Designing an antibody Fv against a Herbiconiux ricin B lectin domain protein

The target is a ricin B lectin domain-containing protein from Herbiconiux, or possibly just one domain of it. The site lies mostly on beta strands, with a few loop residues. All structures and effects described here are computed, and none comes from an experiment.

Target sequence: MSQLTSLDRLPWRHGDRTHYEHGGQRYFLAASNGTTWVLGDGDTGRTLAILRVDENQGTQHWTLRGPAHDLSGESWLLLLAAV

Starting Fv: VH: EVQLVESGGGLVQPGGSLRLSCAASGYTFTDYYINWVRQAPGKGLEWVGWIYPGDGSTTYAADFKRRFTFSLDTSKSTAYLQMNSLRAEDTAVYYCAKDLLPGVEGSQILDVWGQGTLVTVSS VL: DIQLTQSPSSLSASVGDRVTITCSASQDVYFGLNWYQQKPGKAPKVLIYFIEDLFSGVPSRFSGSGSGTDFTLTISSLQPEDFATYYCQQFYEYPVTFGQGTKVEIK

Modelled complex:
């Protein structure tokens, strides 16, 4: 099981997913399109949040939003680490 | 080419039963949830529930739980909707539809629909 | 159950008009809101999912926005092929529910 900190990229093809473990919990990231990913519970398959990127003048802005998450920043890895 | 085809609709008397089929092709049947949605003539859309071919699990809207049953034949890539104790208000076009994302529970984004099959419940 | 109320129920508009349809939810649905188009005699087709993500092949004149309980589908320049009924749909909690629909007619 890969740890979150060992991920070097997000899945990119529609329907591709990456599974990882963080804080003793199993997760998956599923690519929806080029700017949106589903963060899911690796055990139940339930959707926990949506990870999005918006690029403005070369700067990426990431958001992770769902019922229990409302995070933003410039690093998708740091957002996922705060889950 | 991803395709869903419903069949089995027709005229049935109140209290009767009918089994609808949803034949899938062009994708890995066991990877994606199948939803059933109905539409009464001239009315809006109503979700009936889903079945997941990956493990056979189901969820029904409460109004259908006692009278409608989902099932599968994975060797035929086909989902079924068994309808019992039919009433006039069950008259509708019945659609099956595939979820967009494989294996994601609780995310109903219906990207491919069948053409629908008409069920008419009339005495 | 989460109720979705669309406004208006119907409208008439000319080719080239900006069309706006609203969907109001009885409670927060977070990311769980989609838009569908349905033409007479056809199955619905997904246009937009996760509030604002455009489905593959859908023209860029369609856009979605909103948060919390209030959501909007916009057609920036109405085309003859856009005359149809539009539905919002939530999947935040079961049962999955649809709005009552908005019929768009060409003047």
């Amino acid at each position: 099981m890969s740890q979150l900190t060992s991920l070097d990229r997000l899945p990119w093809r529609h329907g591709d997913r990456t599974h990882y473990e963080h804080g003793g919990q199993r997760y998956f990231l599923a690519a929806s399109n080029g700017t949106t990913w589903v963060l899911g519970d690796g055990d139940t398959g339930r959707t926990l949040a949506i990870l999005r990127v918006d690029e403005n003048q070369g700067t990426q802005h990431w958001t992770l939003r769902g019922p229990a998450h409302d995070l933003s920043g410039e690093s998708w890895l740091l957002l996922l680490a705060a889950v | 080419e991803v395709q869903l085809v419903e069949s089995g609709g027709g005229l049935v008397q109140p209290g009767g039963s009918l089994r609808l089929s949803c034949a899938a092709s062009g994708y890995t049947f066991t990877d994606y949830y199948i939803n059933w949605v109905r539409q009464a003539p001239g009315k809006g859309l109503e979700w009936v529930g889903w079945i997941y071919p990956g493990d056979g699990s189901t969820t029904y809207a409460a109004d259908f739980k006692r009278r409608f049953t989902f099932s599968l034949d994975t060797s035929k890539s086909t989902a079924y909707l068994q309808m019992n104790s039919l009433r006039a208000e069950d008259t509708a076009v019945y659609y099956c539809a595939k979820d967009l994302l494989p294996g994601v529970e609780g995310s109903q984004i219906l990207d491919v629909w069948g053409q629908g099959t008409l069920v008419t419940v009339s005495s | 159950d989460i109720q979705l109320t669309q406004s208006p129920s119907s409208l008439s508009a000319s080719v080239g008009d900006r069309v706006t349809i609203t969907c109001s939810a009885s409670q927060d649905v977070y990311f769980g809101l989609n838009w569908y188009q349905q033409k007479p005699g056809k199955a619905p087709k997904v246009l937009i999912y996760f509030i604002e993500d455009l489905f593959s092949g859908v023209p860029s004149r369609f856009s979605g926005s909103g948060s919390g309980t209030d959501f909007t589908l916009t057609i920036s320049s109405l085309q003859p092929e856009d005359f149809a009924t539009y539905y919002c749909q939530q999947f935040y909690e079961y049962p999955v529910t649809f709005g009552q629909g908005t019929k768009v007619e060409i003047k």

Numbering is sequential along each chain and follows no antibody scheme.

The first variant combines light-chain D53I and Y92A, and predicted affinity decreases sharply. In the starting design, light-chain Asp53 in CDR-L2 hydrogen bonds to target Asn33 and Thr36 and forms a salt bridge with Arg52, while light-chain Tyr92 in CDR-L3 rests against target Pro67. Isoleucine cannot supply those polar interactions, and alanine lacks the ring. No reliable binding mode emerges, so the starting design stays.

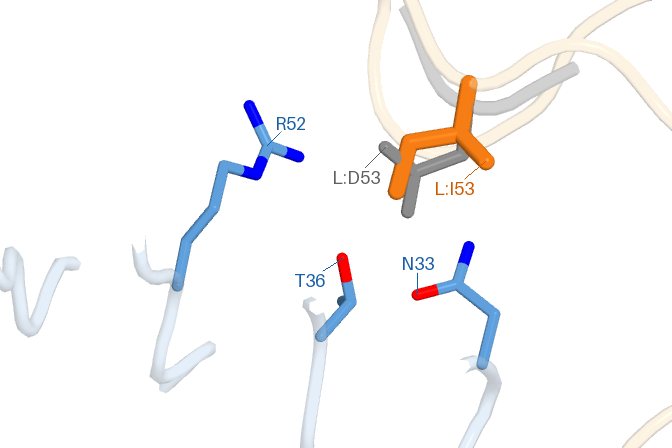
Light-chain D53I, with the old side chain in gray, the new one in orange, and target Asn33, Thr36 and Arg52 in blue. Only one of the repeated predictions is pictured each time, with dashes for its possible hydrogen bonds; the discussion ignores those that don't recur across predictions.

With light-chain Y49F and D53W, the modelled interaction gets much weaker. Light-chain Tyr49, a framework residue, hydrogen bonds to target Ser32 and Asn33. The new contacts are uncertain, but removing both its hydroxyl and the aspartate's charge probably leaves this polar patch poorly matched.

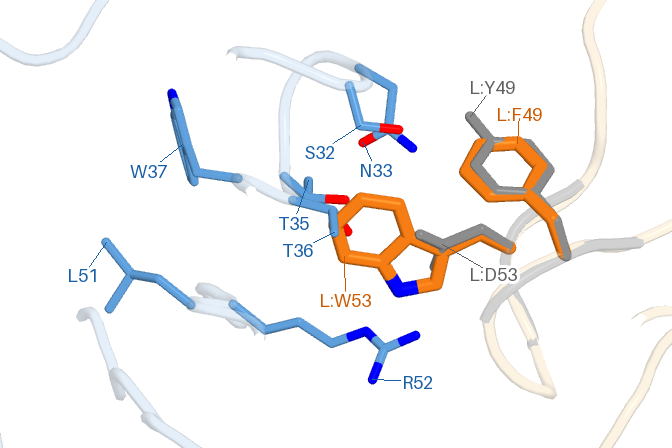
Light-chain Y49F and D53W, overlaid on the earlier pose, near target Ser32, Asn33, Thr36 and Arg52.

Heavy-chain L100S with light-chain F50M is expected to reduce affinity. Heavy-chain Leu100 in CDR-H3 packs against target His14, whereas serine makes a backbone hydrogen bond there. Light-chain Phe50 in CDR-L2 covers target Thr36, Val38 and Ile50; methionine keeps only the Ile50 contact and a backbone hydrogen bond to Arg52. The lost packing seems to outweigh a new contact between heavy-chain Glu105 and target Arg46.

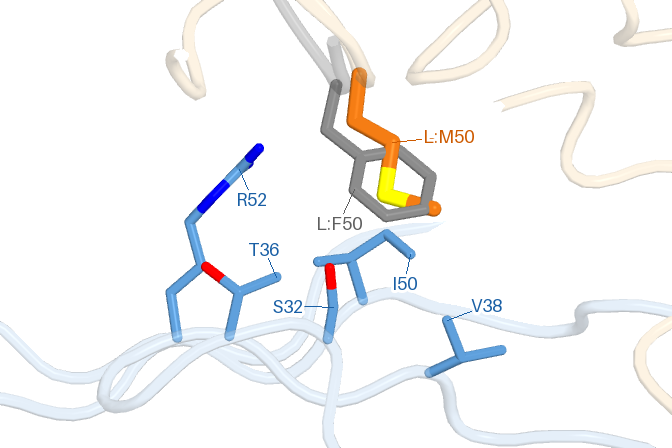
Light-chain F50M beside target Thr36, Val38, Ile50 and Arg52.

Light-chain Y49Q and F50E together greatly reduce predicted binding. The Fv cannot be placed with confidence. Glutamine may not reach the tyrosine's partners, and glutamate would put a charge against the nonpolar target residues Val38 and Ile50.

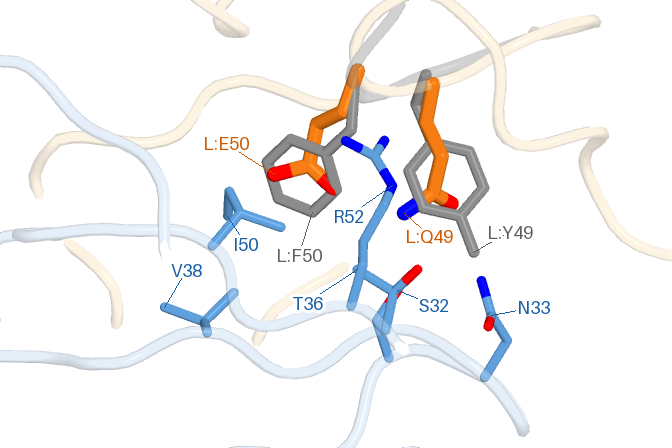
Light-chain Y49Q and F50E, overlaid on the earlier pose, with target Ser32, Asn33, Val38 and Ile50.

At the same positions, light-chain Y49M and F50M make the modelled interaction far weaker. The complex is poorly defined, although the earlier variant carrying F50M kept a defined one. That suggests an added cost from losing the tyrosine's ring and hydrogen bonds, but Y49M is not tested alone.

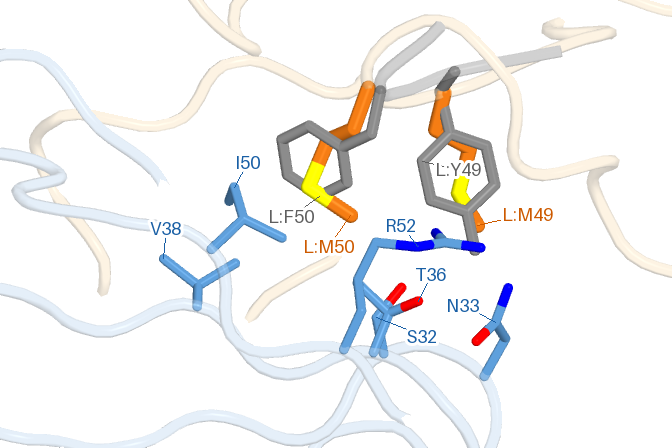
Light-chain Y49M and F50M near target Ser32, Asn33, Val38 and Ile50.

Next come heavy-chain S107Y and light-chain Y30R, and predicted affinity falls steeply. Heavy-chain Ser107 only grazes target Thr47, and light-chain Tyr30 in CDR-L1 lies against target Pro67. With no dependable structure for the variant, crowding by the new tyrosine and loss of the ring against proline are both plausible causes.

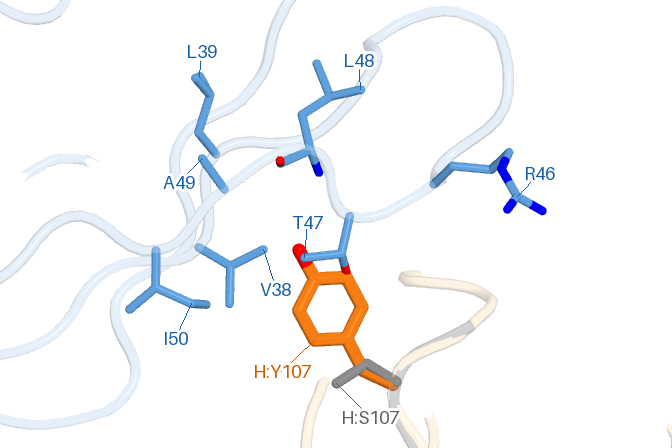
Heavy-chain S107Y, overlaid on the earlier pose, near target Val38, Thr47 and Ile50.

Pairing heavy-chain G103T with light-chain F50E is expected to reduce affinity severely. Heavy-chain Gly103 sits just within reach of target Arg17 and Gly45, where threonine might strain the loop. The new arrangement is unresolved, and replacing the light-chain phenylalanine with a charge could itself explain the loss.

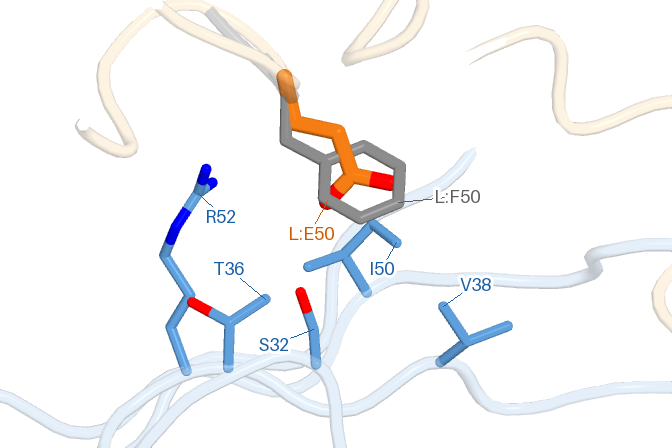
Light-chain F50E, overlaid on the earlier pose, facing target Thr36, Val38 and Ile50.

For heavy-chain E105Q plus light-chain D53Q, predicted binding is much reduced. Heavy-chain Glu105 hydrogen bonds to target Gly45 backbone to backbone, which glutamine could also do. The salt bridge to target Arg52, which needs the light-chain aspartate's charge, is thus the likelier casualty, though no trustworthy pose confirms it.

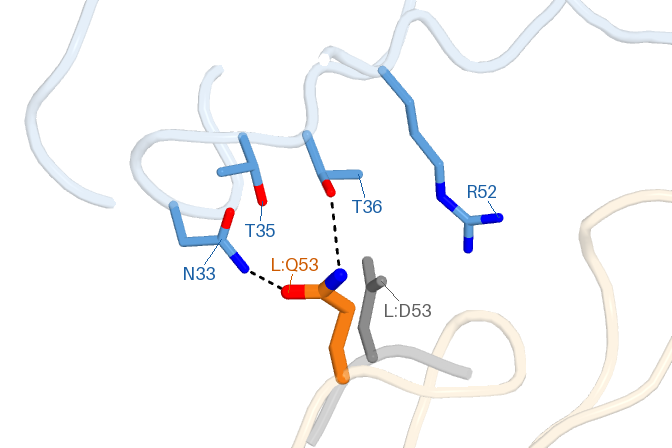
Light-chain D53Q with target Asn33, Thr35, Thr36 and Arg52.

Still on the starting design, heavy-chain V104I and S107V make the modelled interaction stronger. Heavy-chain position 104 shifts its packing from target Phe28 to Val38, while Val107, like the serine, only brushes target Thr47. Heavy-chain Gly103 gains a backbone hydrogen bond to target Arg17, although the bonds from heavy-chain Glu105 to target Gly45 and from light-chain Tyr49 to target Ser32 disappear. CDR-H3 may be settling better onto the strands. Both mutations are carried forward.

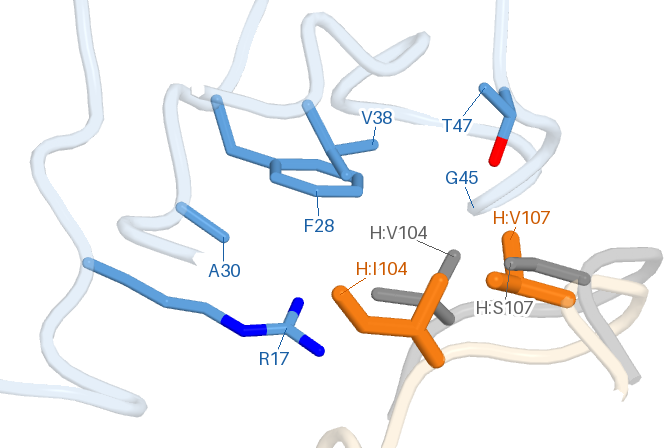
Heavy-chain V104I and S107V among target Arg17, Phe28, Val38 and Thr47.

Adding heavy-chain L101I and light-chain F31T decreases predicted affinity drastically. Heavy-chain Leu101 contacts target Ser32, and light-chain Phe31 in CDR-L1 spans target Thr47, Ala49, Ile50 and Gly66. Threonine is probably too small to cover that surface, though the variant's geometry is uncertain. Neither mutation is kept.

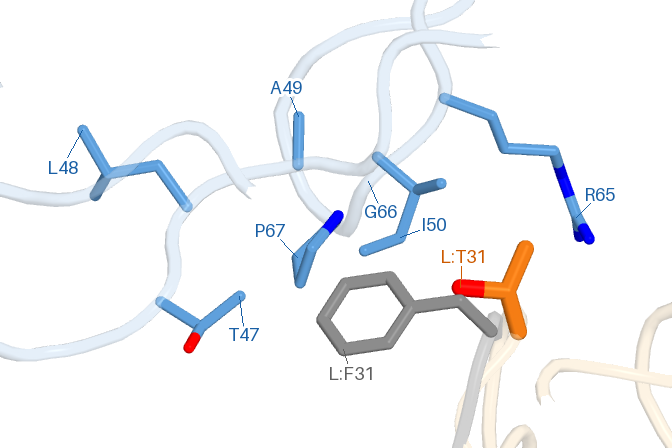
Light-chain F31T, overlaid on the earlier pose, with target Thr47, Ala49, Ile50 and Gly66.

With heavy-chain L100F and light-chain V96A, predicted binding is improved. By this stage heavy-chain Leu100 has both packing and a backbone hydrogen bond with target His14. Phenylalanine keeps both, and its ring may suit the histidine better. Light-chain position 96 has no stable target contact either way, and light-chain Asp53 loses its bond to target Asn33, so the contacts do not really explain the gain. Both mutations join the best design so far.

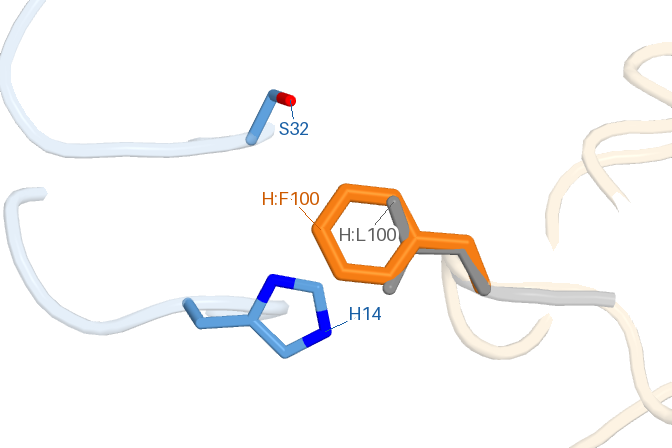
Heavy-chain L100F beside target His14 and Ser32.

Heavy-chain Q108D with the light-chain reversion A96V weakens the modelled interaction. Neither position contacts the target consistently, before or after, so any effect is presumably indirect, perhaps through loop shape or charge. The pair is dropped.

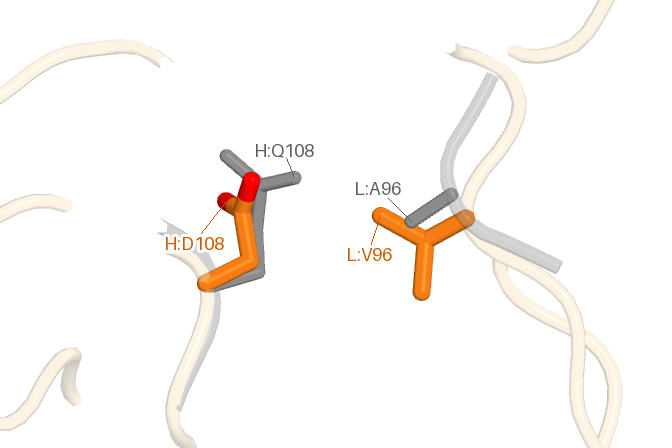
Heavy-chain Q108D and light-chain A96V, with no target residue close enough to draw.

Combining heavy-chain L101H and light-chain F55L is expected to enhance affinity. Where leucine only packs against target Ser32, histidine also hydrogen bonds to it and reaches target His14, so a polar ring appears to suit this spot. Light-chain Asp53 regains its bond to target Asn33. Light-chain position 55 makes no lasting target contact with either side chain, but could contribute indirectly. Both mutations are kept.

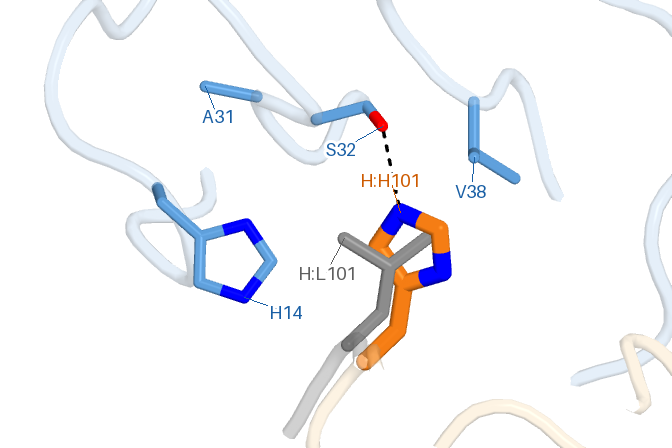
Heavy-chain L101H near target His14, Ala31, Ser32 and Val38.

After heavy-chain I104D and light-chain D53H, predicted binding is sharply reduced. No convincing complex forms in the model. Aspartate would bring a charge to the hydrophobic contact with target Val38, and histidine cannot replace the salt bridge to target Arg52. The best design so far stands.

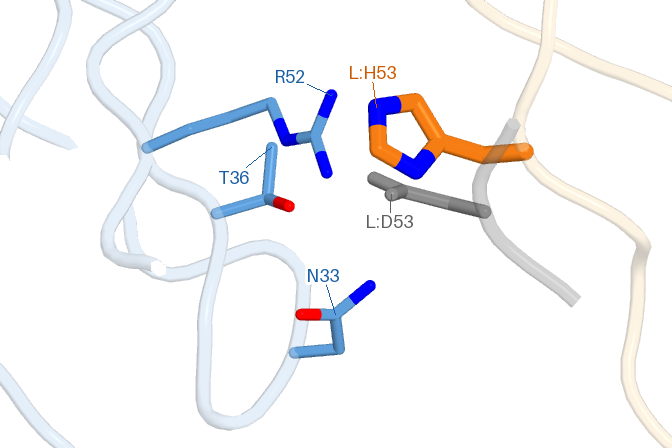
Light-chain D53H with target Asn33, Thr36 and Arg52.

Heavy-chain P102Y and I104S cause a large decrease in predicted affinity. Tyrosine keeps proline's contact with target Gly15 and backbone bond to Arg17, and adds packing against that arginine. Serine trades the target Val38 contact for a hydrogen bond to Arg17. Meanwhile heavy-chain His101 moves from target His14 to Val38, and heavy-chain Glu105 gains backbone bonds to target Thr47. The new contacts may not repay the loss of proline's rigidity and isoleucine's hydrophobic surface, and the variant is set aside.

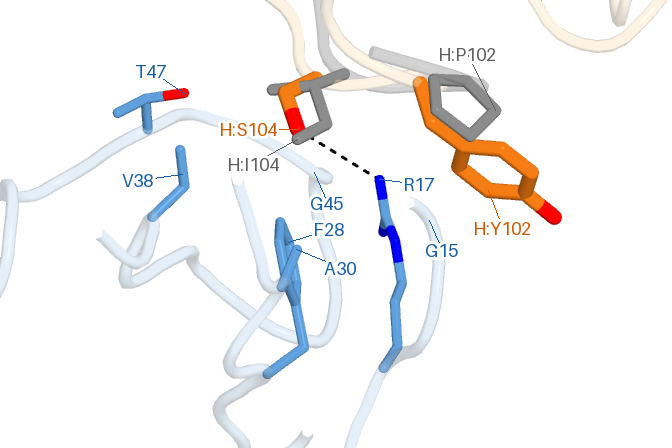
Heavy-chain P102Y and I104S among target Gly15, Arg17, Val38 and Thr47.

With heavy-chain F100H and E105V, the modelled interaction gets much weaker. Histidine retains the packing and backbone bond with target His14. Valine packs against target Gly45 and bonds to its backbone, where glutamate only skims Gly45 and Thr47. These contacts do not explain the drop, and neither mutation is kept.

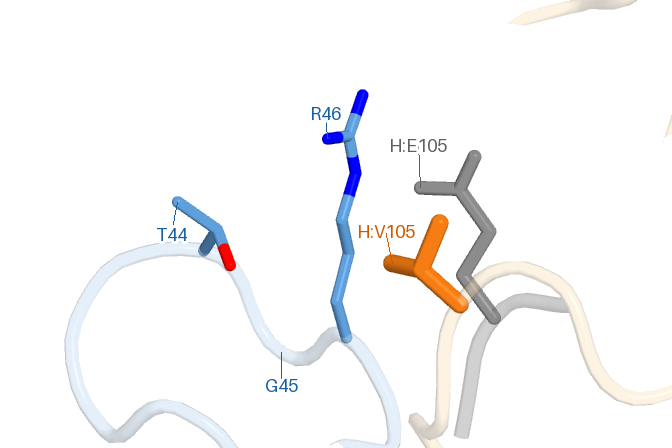
Heavy-chain E105V beside target Thr44, Gly45 and Arg46.

The best design overall carries heavy-chain L100F, L101H, V104I and S107V with light-chain F55L and V96A. Its predicted binding is greatly improved over the start, and its interface is modelled with confidence.

Final Fv: VH: EVQLVESGGGLVQPGGSLRLSCAASGYTFTDYYINWVRQAPGKGLEWVGWIYPGDGSTTYAADFKRRFTFSLDTSKSTAYLQMNSLRAEDTAVYYCAKDFHPGIEGVQILDVWGQGTLVTVSS VL: DIQLTQSPSSLSASVGDRVTITCSASQDVYFGLNWYQQKPGKAPKVLIYFIEDLLSGVPSRFSGSGSGTDFTLTISSLQPEDFATYYCQQFYEYPATFGQGTKVEIK

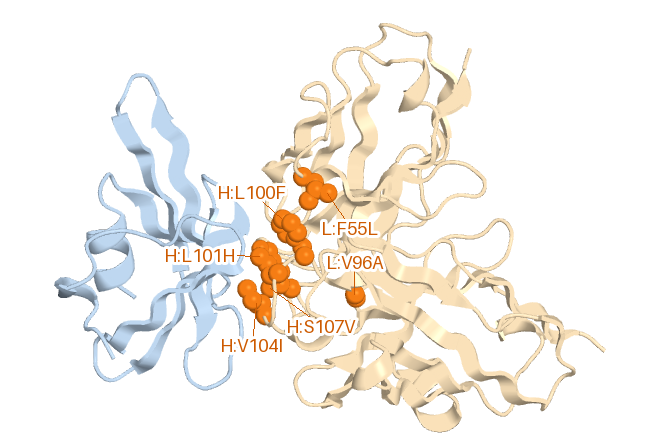
The whole final complex, with the target in pale blue, the Fv in pale orange and side chains that differ from the start as orange spheres.

On the light chain, the predictions favor aromatic and acidic side chains. Light-chain Phe31 and Phe50 cover the strand surface around target Ile50, light-chain Tyr30 and Tyr92 meet target Pro67, and light-chain Tyr49 hydrogen bonds to target Asn33. Light-chain Glu52 and Asp53 both pair with target Arg52.

In CDR-H3, they favor heavy-chain Phe100 and His101 against target His14 and Ser32, heavy-chain Pro102 and Gly103 for backbone bonds to target Arg17, and branched hydrophobic residues at heavy-chain 104 and 107 against target Val38 and Thr47.

Because every mutation comes in a pair, preferences at single positions remain inferences. The predictions argue most consistently against replacing light-chain Tyr49, Phe50 or Asp53, and against a polar or charged residue at heavy-chain 104, even when it brings a new hydrogen bond.